Designing a minibinder against a Demequina tetratricopeptide repeat protein

How can a small protein grip a surface that is oily in one place and charged in the next? The helices of this tetratricopeptide repeat protein from Demequina display leucine, valine and phenylalanine side chains alongside arginines and glutamates. A binder must cover the nonpolar ones closely without leaving the charged ones short of water or partners.

Target sequence: MTNALPRRRPIRRRPGTSPIDERLDALLAGRDLDDLGPTLRALEELDSQHPGVPEVLYELACAHALNGDLPTARLRYQDALAAGPVGELLRRCLLRYSSVLHALGEADEAAQIIAEVRRRFPGAPSQKVFDAISLHTSGEVEEAFSTLLEVVTEAYGANEEDRFHAGFLRALAVRG

Starting binder, 71 residues: MKPVDEMNVAELKKEITDQLFYKSVRVIGKMGVESPETITSNFGYYYGNFRELPNFSEAEMRKLLRILLAE

Structure prediction before any mutation:
Amino acid sequence: MTNALPRRRPIRRRPGTSPIDERLDALLAGRDLDDLGPTLRALEELDSQHPGVPEVLYELACAHALNGDLPTARLRYQDALAAGPVGELLRRCLLRYSSVLHALGEADEAAQIIAEVRRRFPGAPSQKVFDAISLHTSGEVEEAFSTLLEVVTEAYGANEEDRFHAGFLRALAVRG
Amino acid sequence: MKPVDEMNVAELKKEITDQLFYKSVRVIGKMGVESPETITSNFGYYYGNFRELPNFSEAEMRKLLRILLAE
Repeated sequence: MTNALPRRRPIRRRPGTSPIDERLDALLAGRDLDDLGPTLRALEELDSQHPGVPEVLYELACAHALNGDLPTARLRYQDALAAGPVGELLRRCLLRYSSVLHALGEADEAAQIIAEVRRRFPGAPSQKVFDAISLHTSGEVEEAFSTLLEVVTEAYGANEEDRFHAGFLRALAVRG
Repeated sequence: MKPVDEMNVAELKKEITDQLFYKSVRVIGKMGVESPETITSNFGYYYGNFRELPNFSEAEMRKLLRILLAE
């Protein structure tokens, strides 16, 4: 089940998409995941033409991460954050930045970023999964498991069999 | 996937945690706020290192995995 990452757009683009956003969409759609060189060069050119644009810096950071250059991706996410992204772009930037920090062994800093996402974007449904990842990284294995299990058990709706399975999963979560 | 009874501990932990993340994507995606593709991308393989579980016995892990696979 290989997921075709970058070939898919977010659910919704902002209405009134700018020429920069259109160029970004084209670059991402034509991206060759086996050779990110052309994509990186095009993003660097776009950044040179339009310095300080958070969307461009974000995509440049993502491309470095996809290319496996995590130290550079870390720096580019810092540049993107300094450029003042807002809304969902800020949320994605923070989450991707935390993933790079985690991969680089900066677990405490990654956890701080996830906590910041929680504060800035309360009520995001996926937050519980990131909270579970943070708990697991800090050694709180039982709480991490319980948190993730709470998300899963919401899928077991009114069906009696599903409620039975959810009850069983919850009983496992309280063992310790 | 090999039969649950034939899995060693590391394989059980991997499959249990994979199923938990897969089902989490499904539940969150049905809420309609984030697409399943976006959720999968954000959870990514970076968080695939979530492999430690509470101190379950092998029998408990097999039972849990069977329930998760039954959907």

Every structure and every effect on binding described here comes from computation, with nothing measured. All changes are in the binder, and each mutant is made from, and compared with, the best design so far.

Mutant 1. What happens with p.Ser24Phe in helix 1, plus p.Tyr47Gln and p.Glu71Lys in loops? Result: predicted binding is greatly reduced. Binder Ser24 only grazes target Val129, Leu148, Val151 and Val152, Glu71 brushes target Tyr156, and Tyr47 has no lasting contact. The mutant cannot be placed reliably on the target. Phenylalanine may be too bulky here, but the other changes could also be responsible.

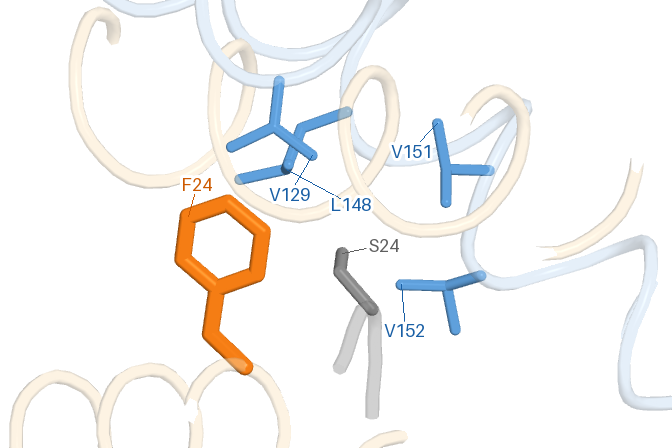
Binder p.Ser24Phe, overlaid on the earlier pose near target Val129, Leu148, Val151 and Val152, with the old side chain gray, the new one orange and target residues blue. Here and below, any dashes link polar atoms that lie close in one sampled model; the description keeps to bonds found in a majority of the models.

Mutant 2. How do p.Ile28Leu in helix 1 and p.Leu53Phe in a loop fare? Result: predicted binding is sharply reduced. Binder Ile28 rests against target Pro125, Ser126 and Val151, and Leu53 against target Phe145. Both replacements stay nonpolar, yet no dependable pose emerges, suggesting that shape matters at one or both positions.

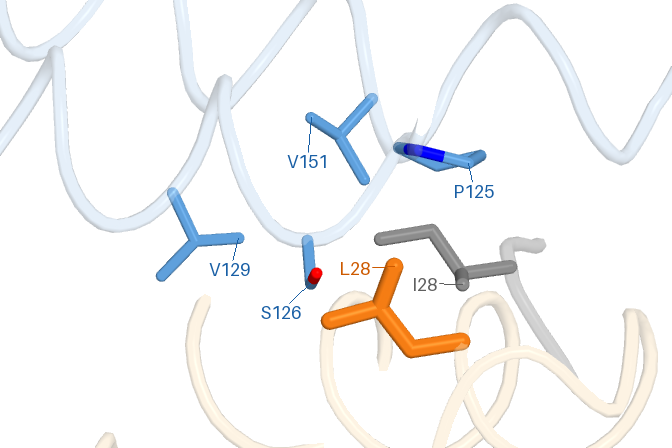
Binder p.Ile28Leu beside target Pro125, Ser126, Val129 and Val151.

Mutant 3. What follows from the loop change p.Tyr46His with p.Glu60Asp in helix 3? Result: a large reduction in predicted binding. Binder Tyr46 lies against target Ser99, and Glu60 against target Arg175. Each replacement is shorter and might fall short of its partner, though the mutant's placement is too uncertain to tell.

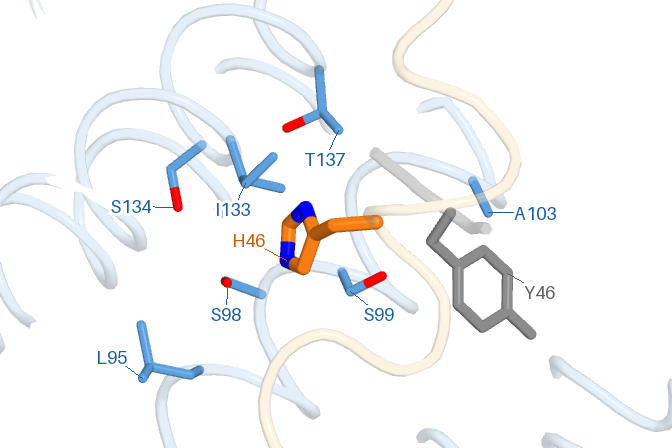
Binder p.Tyr46His near target Ser98, Ser99 and Ile133.

Mutant 4. What about p.Phe21Lys in helix 1, p.Tyr47Leu in a loop and p.Lys63Ile in helix 3? Result: predicted binding is much reduced, with no credible pose. Of the original binder residues, only Phe21 holds steady contacts, with target Val129, Ile133 and Leu148. Losing its ring from this oily patch, and introducing a charge, is a plausible cause.

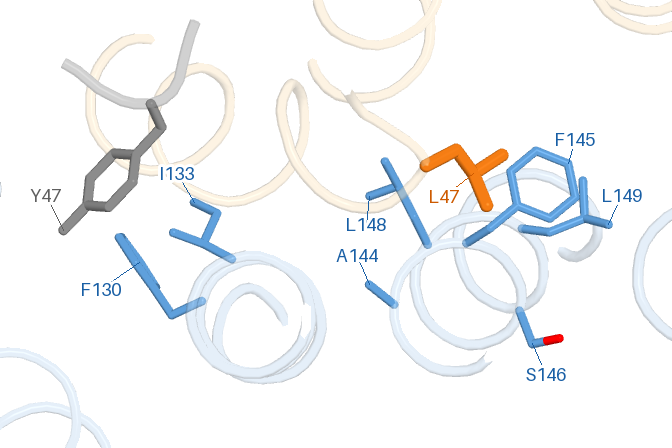
Binder p.Tyr47Leu, overlaid on the earlier pose near target Ile133, Phe145 and Leu148.

Mutant 5. What comes of p.Ile28Arg in helix 1 with p.Phe43Tyr in helix 2? Result: predicted binding is heavily reduced. Binder Ile28 covers target Pro125, Ser126 and Val151, while Phe43 meets target Val129 and Phe130. The changes bring a charge and a hydroxyl to largely nonpolar surfaces. Either might be costly, but the model offers no trustworthy arrangement to inspect.

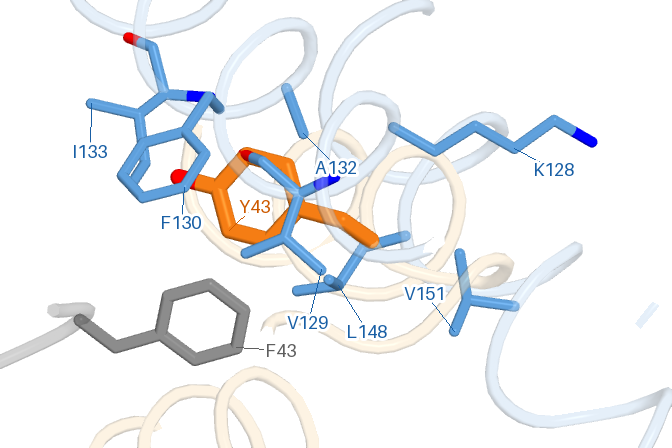
Binder p.Phe43Tyr, overlaid on the earlier pose near target Val129, Phe130 and Ile133.

Mutant 6. How does the binder respond to p.Leu20Val, p.Asn42Gln and p.Ile67Trp, in helices 1, 2 and 3 respectively? Result: predicted binding is greatly reduced, and the pose becomes uncertain. Binder Leu20 leans on target Phe145 and Ile67 on target Phe168, while Asn42 only skims target Arg96 and Phe130. Valine may leave a gap, or tryptophan may crowd its neighbor.

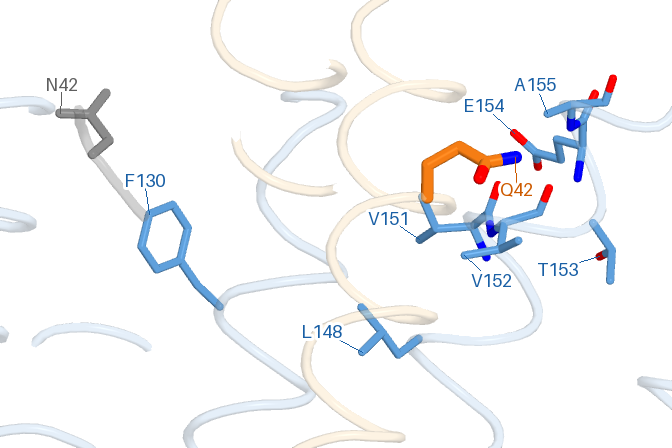
Binder p.Asn42Gln, overlaid on the earlier pose near target Phe130, Val151 and Val152.

Mutant 7. What do the loop changes p.Val33Lys and p.Tyr46Leu do alongside p.Asn42Asp in helix 2? Result: they leave predicted binding far reduced. Binder Val33 sits against target Pro125 and Tyr46 against target Ser99, while Asn42 makes only glancing contact. Losing the small nonpolar group or the aromatic ring could matter, but without a reliable pose the three effects cannot be separated.

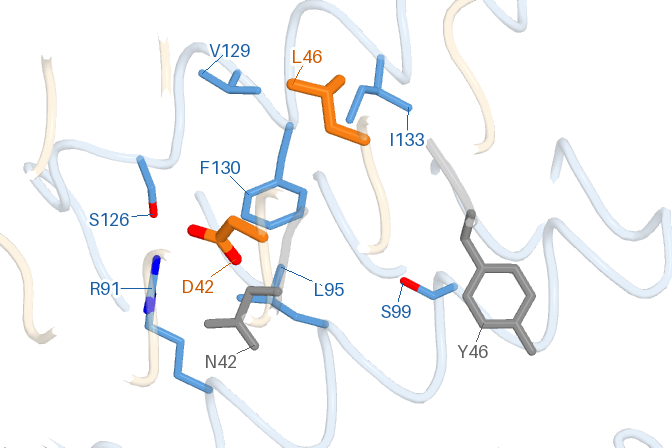
Binder p.Tyr46Leu and p.Asn42Asp, overlaid on the earlier pose near target Arg91, Leu95, Ser99 and Phe130.

Mutant 8. Where do p.Phe21Leu in helix 1 and p.Glu37Asn in helix 2 lead? Result: predicted binding is steeply reduced, and no convincing complex forms in the model. Binder Glu37 has no steady partner, so suspicion falls on Phe21 and its contacts with target Val129, Ile133 and Leu148. Both lysine and leucine there accompany large losses, hinting that the ring itself matters, although neither is tested alone.

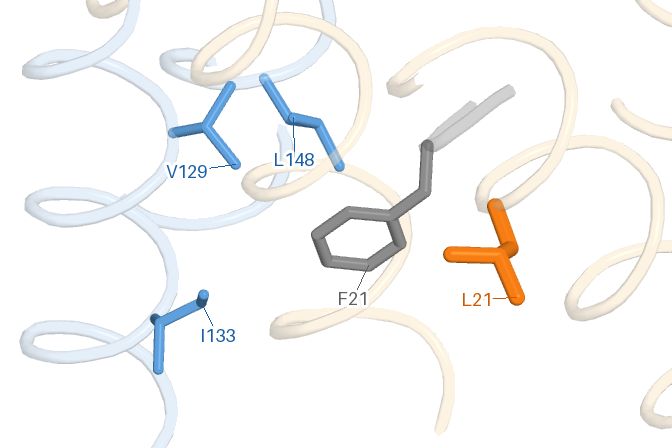
Binder p.Phe21Leu, overlaid on the earlier pose near target Val129, Ile133 and Leu148.

Mutant 9. What is the effect of the loop change p.Phe50Leu with p.Lys63Thr in helix 3? Result: predicted binding is greatly reduced. Binder Phe50 nestles among target Ala132, Ile133, His136, Ala144 and Leu148, whereas Lys63 has no stable contact. The mutant's pose is unresolved, but leucine may underfill the space that the broad ring occupies.

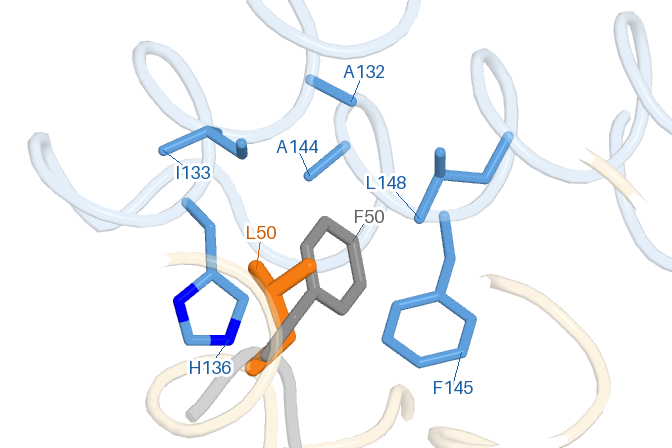
Binder p.Phe50Leu among target Ala132, Ile133, His136, Ala144 and Leu148.

Mutant 10. What happens when helix 2 takes p.Ser41Glu and p.Phe43Thr? Result: predicted binding is improved. Binder Ser41 hydrogen-bonds to target Arg96; Glu41 forms a salt bridge and a backbone hydrogen bond with it, and also hydrogen-bonds to the backbone of target Arg9. Binder Thr43 touches target Phe130 and Ile133, where Phe43 touches Val129 and Phe130. Elsewhere, binder Tyr46 gains contact with target Thr137, while binder Glu34 approaches the like-charged target Glu88. Charge pairing plausibly helps, but neither change is isolated. Both are carried forward in the new best design so far.

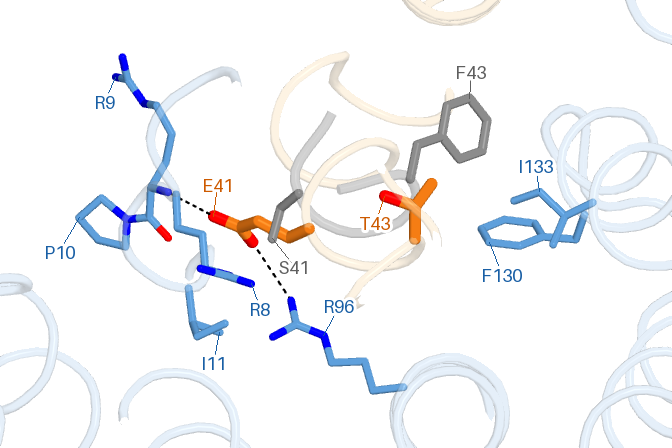
Binder p.Ser41Glu and p.Phe43Thr with target Arg9, Arg96, Phe130 and Ile133.

Mutant 11. How does this design take to p.Asn42Asp in helix 2 and the loop change p.Asn49Ala? Result: predicted binding is essentially unchanged. The binder adopts a different pose. Its Asn42 lies against target Leu95 and Phe130, whereas Asp42 forms a salt bridge with target Arg170. Binder position 49 trades a faint touch on target His136 for one on target Ala171. Neither change is kept.

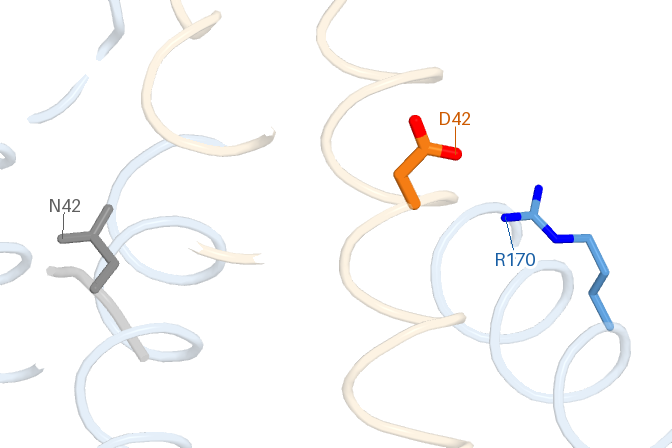
Binder p.Asn42Asp beside target Arg170, with the old binder overlaid on the new pose.

Mutant 12. What if p.Asn49Ala is paired instead with p.Lys63Glu in helix 3? Result: predicted binding is reduced. The pose again shifts, with binder Ala49 grazing target Ala171. Binder Lys63 brushes target Arg170 and Val174, but Glu63 finds no steady partner. Such light contacts do little to explain the loss.

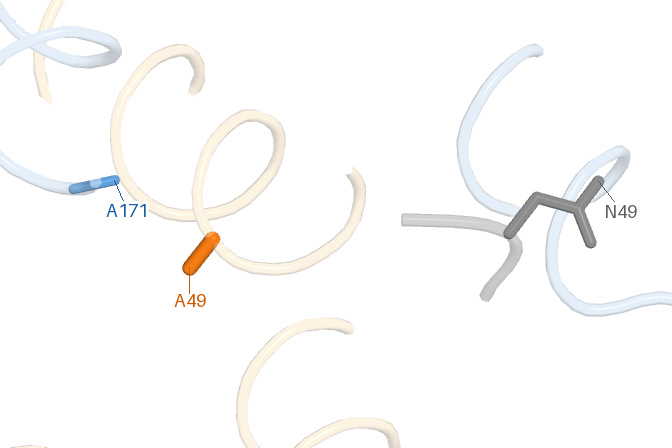
Binder p.Asn49Ala beside target Ala171, with the old binder overlaid on the new pose.

Mutant 13. And p.Asn42Asp, p.Asn49Ala and p.Lys63Glu together? Result: predicted binding stays about unchanged, so none is adopted. In a shifted pose, binder Asp42 pairs with target Arg170, Ala49 grazes target Ala171, and Glu63 lacks a partner. Only Asp42 distinguishes this from mutant 12, so it appears to offset that loss, perhaps through its salt bridge.

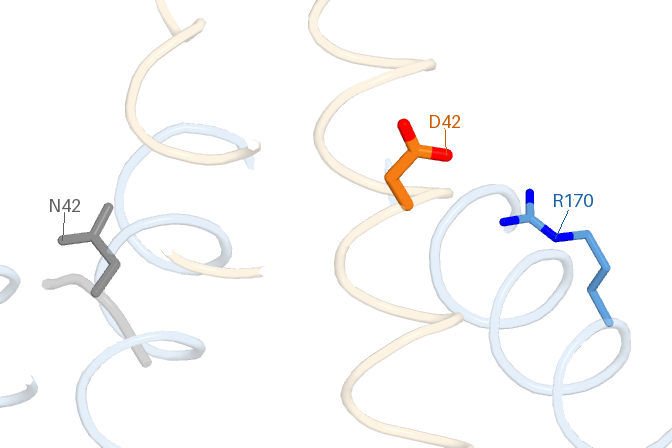
Binder p.Asn42Asp next to target Arg170, with the old binder overlaid on the new pose.

Mutant 14. What do p.Asn42Asp and p.Lys63Glu give with p.Met61Gln in helix 3? Result: an improvement in predicted binding. Binder Asp42 keeps contact with target Phe130, leaves Leu95, and forms salt bridges with target Arg92 and Arg96, whose positive charges suit a carboxylate. Binder Glu63 settles against target Phe168, while position 61 has no steady contact before or after.

Elsewhere, binder Ile16 and Phe50 gain contact with target Phe145, and binder Lys23 hydrogen-bonds to target Tyr156. Binder Ser24, Phe56 and Leu64 lose contacts with target Val151, Arg175 and Phe145, respectively. Every mutant carrying Ala49 changes pose, so retaining Asn49 may help Asp42 reach these arginines, though Gln61 could also contribute. All three changes join the best design so far.

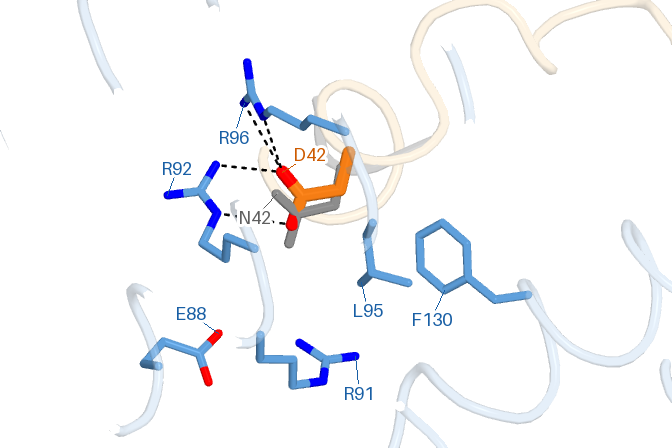
Binder p.Asn42Asp among target Arg92, Leu95, Arg96 and Phe130.

Mutant 15. What follows from p.Ile28Leu, p.Thr43Val and p.Leu64Tyr, in helices 1, 2 and 3 respectively? Result: predicted binding is greatly reduced, with no dependable pose. Binder Ile28 contacts target Pro125, Ser126 and Val151, Thr43 meets target Phe130 and Ile133, and Leu64 meets target Leu172. Every mutant replacing Ile28 suffers a large loss, suggesting that its branched shape fits closely, although other changes always accompany it.

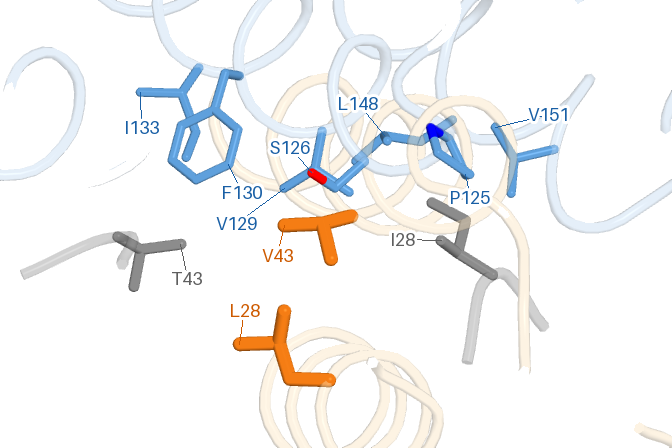
Binder p.Ile28Leu and p.Thr43Val, overlaid on the earlier pose near target Pro125, Phe130, Ile133 and Val151.

Mutant 16. How do p.Leu20Ile and p.Ser24Met in helix 1 fare with p.Thr43Phe in helix 2? Result: predicted binding is reduced, and the pose changes. Binder Leu20 covers target Phe145, Leu148 and Leu149, but Ile20 retains only Phe145. Binder Met24 presses on target Phe145 and Leu148, replacing serine's light touches. Binder Phe43 lies on target Leu148, Leu149, Val152 and Leu169, away from threonine's partners. The new oily contacts may not repay those that the rearrangement disrupts.

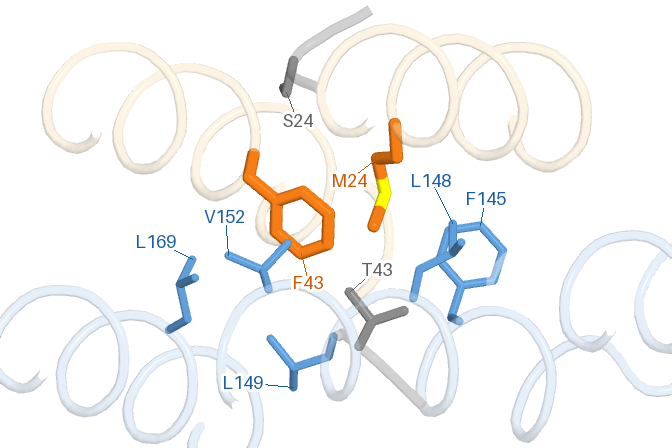
Binder p.Thr43Phe and p.Ser24Met near target Phe145, Leu148, Leu149, Val152 and Leu169, with the old binder overlaid on the new pose.

The best design overall is mutant 14, carrying p.Ser41Glu, p.Asn42Asp, p.Phe43Thr, p.Met61Gln and p.Lys63Glu. Its predicted binding is greatly improved over the start, and its interface is modelled with confidence.

Final sequence: MKPVDEMNVAELKKEITDQLFYKSVRVIGKMGVESPETITEDTGYYYGNFRELPNFSEAEQRELLRILLAE

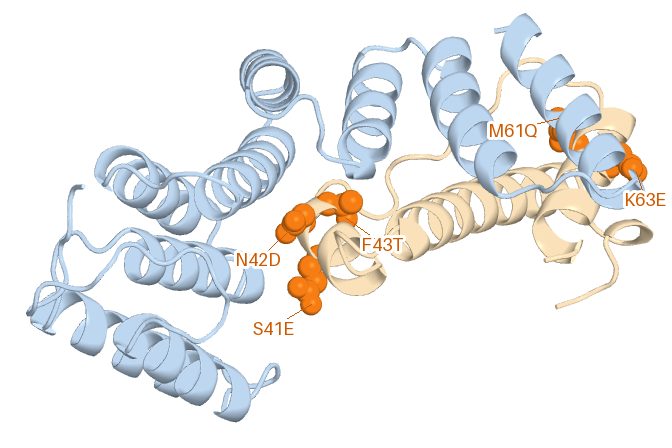
The final complex, with the target pale blue, the binder pale orange and side chains that differ from the start as orange spheres.

What does this target want? The predictions favor acidic side chains at binder positions 41 and 42, facing target Arg92 and Arg96, with a small threonine at 43 against target Phe130 and Ile133. Binder Glu34 and Glu60 extend the charge pairing to target Arg91 and Arg175.

They also favor closely fitted nonpolar groups: binder Leu20, Leu53 and aromatic Phe50 around target Phe145, Phe21 on target Val129, Ile28 and Val33 at target Pro125, and Leu64 and Ile67 along target Leu172 and Phe168. Binder Tyr46 and Asn49 supply hydrogen bonds to target Ser98 and His102, respectively.

The predictions discourage charges at binder positions 21, 28 and 33, smaller side chains at 21, 46 and 50, and added bulk at 24. These lessons remain inferences from combined changes, but they suggest preserving the nonpolar fit while pairing the arginines beside it.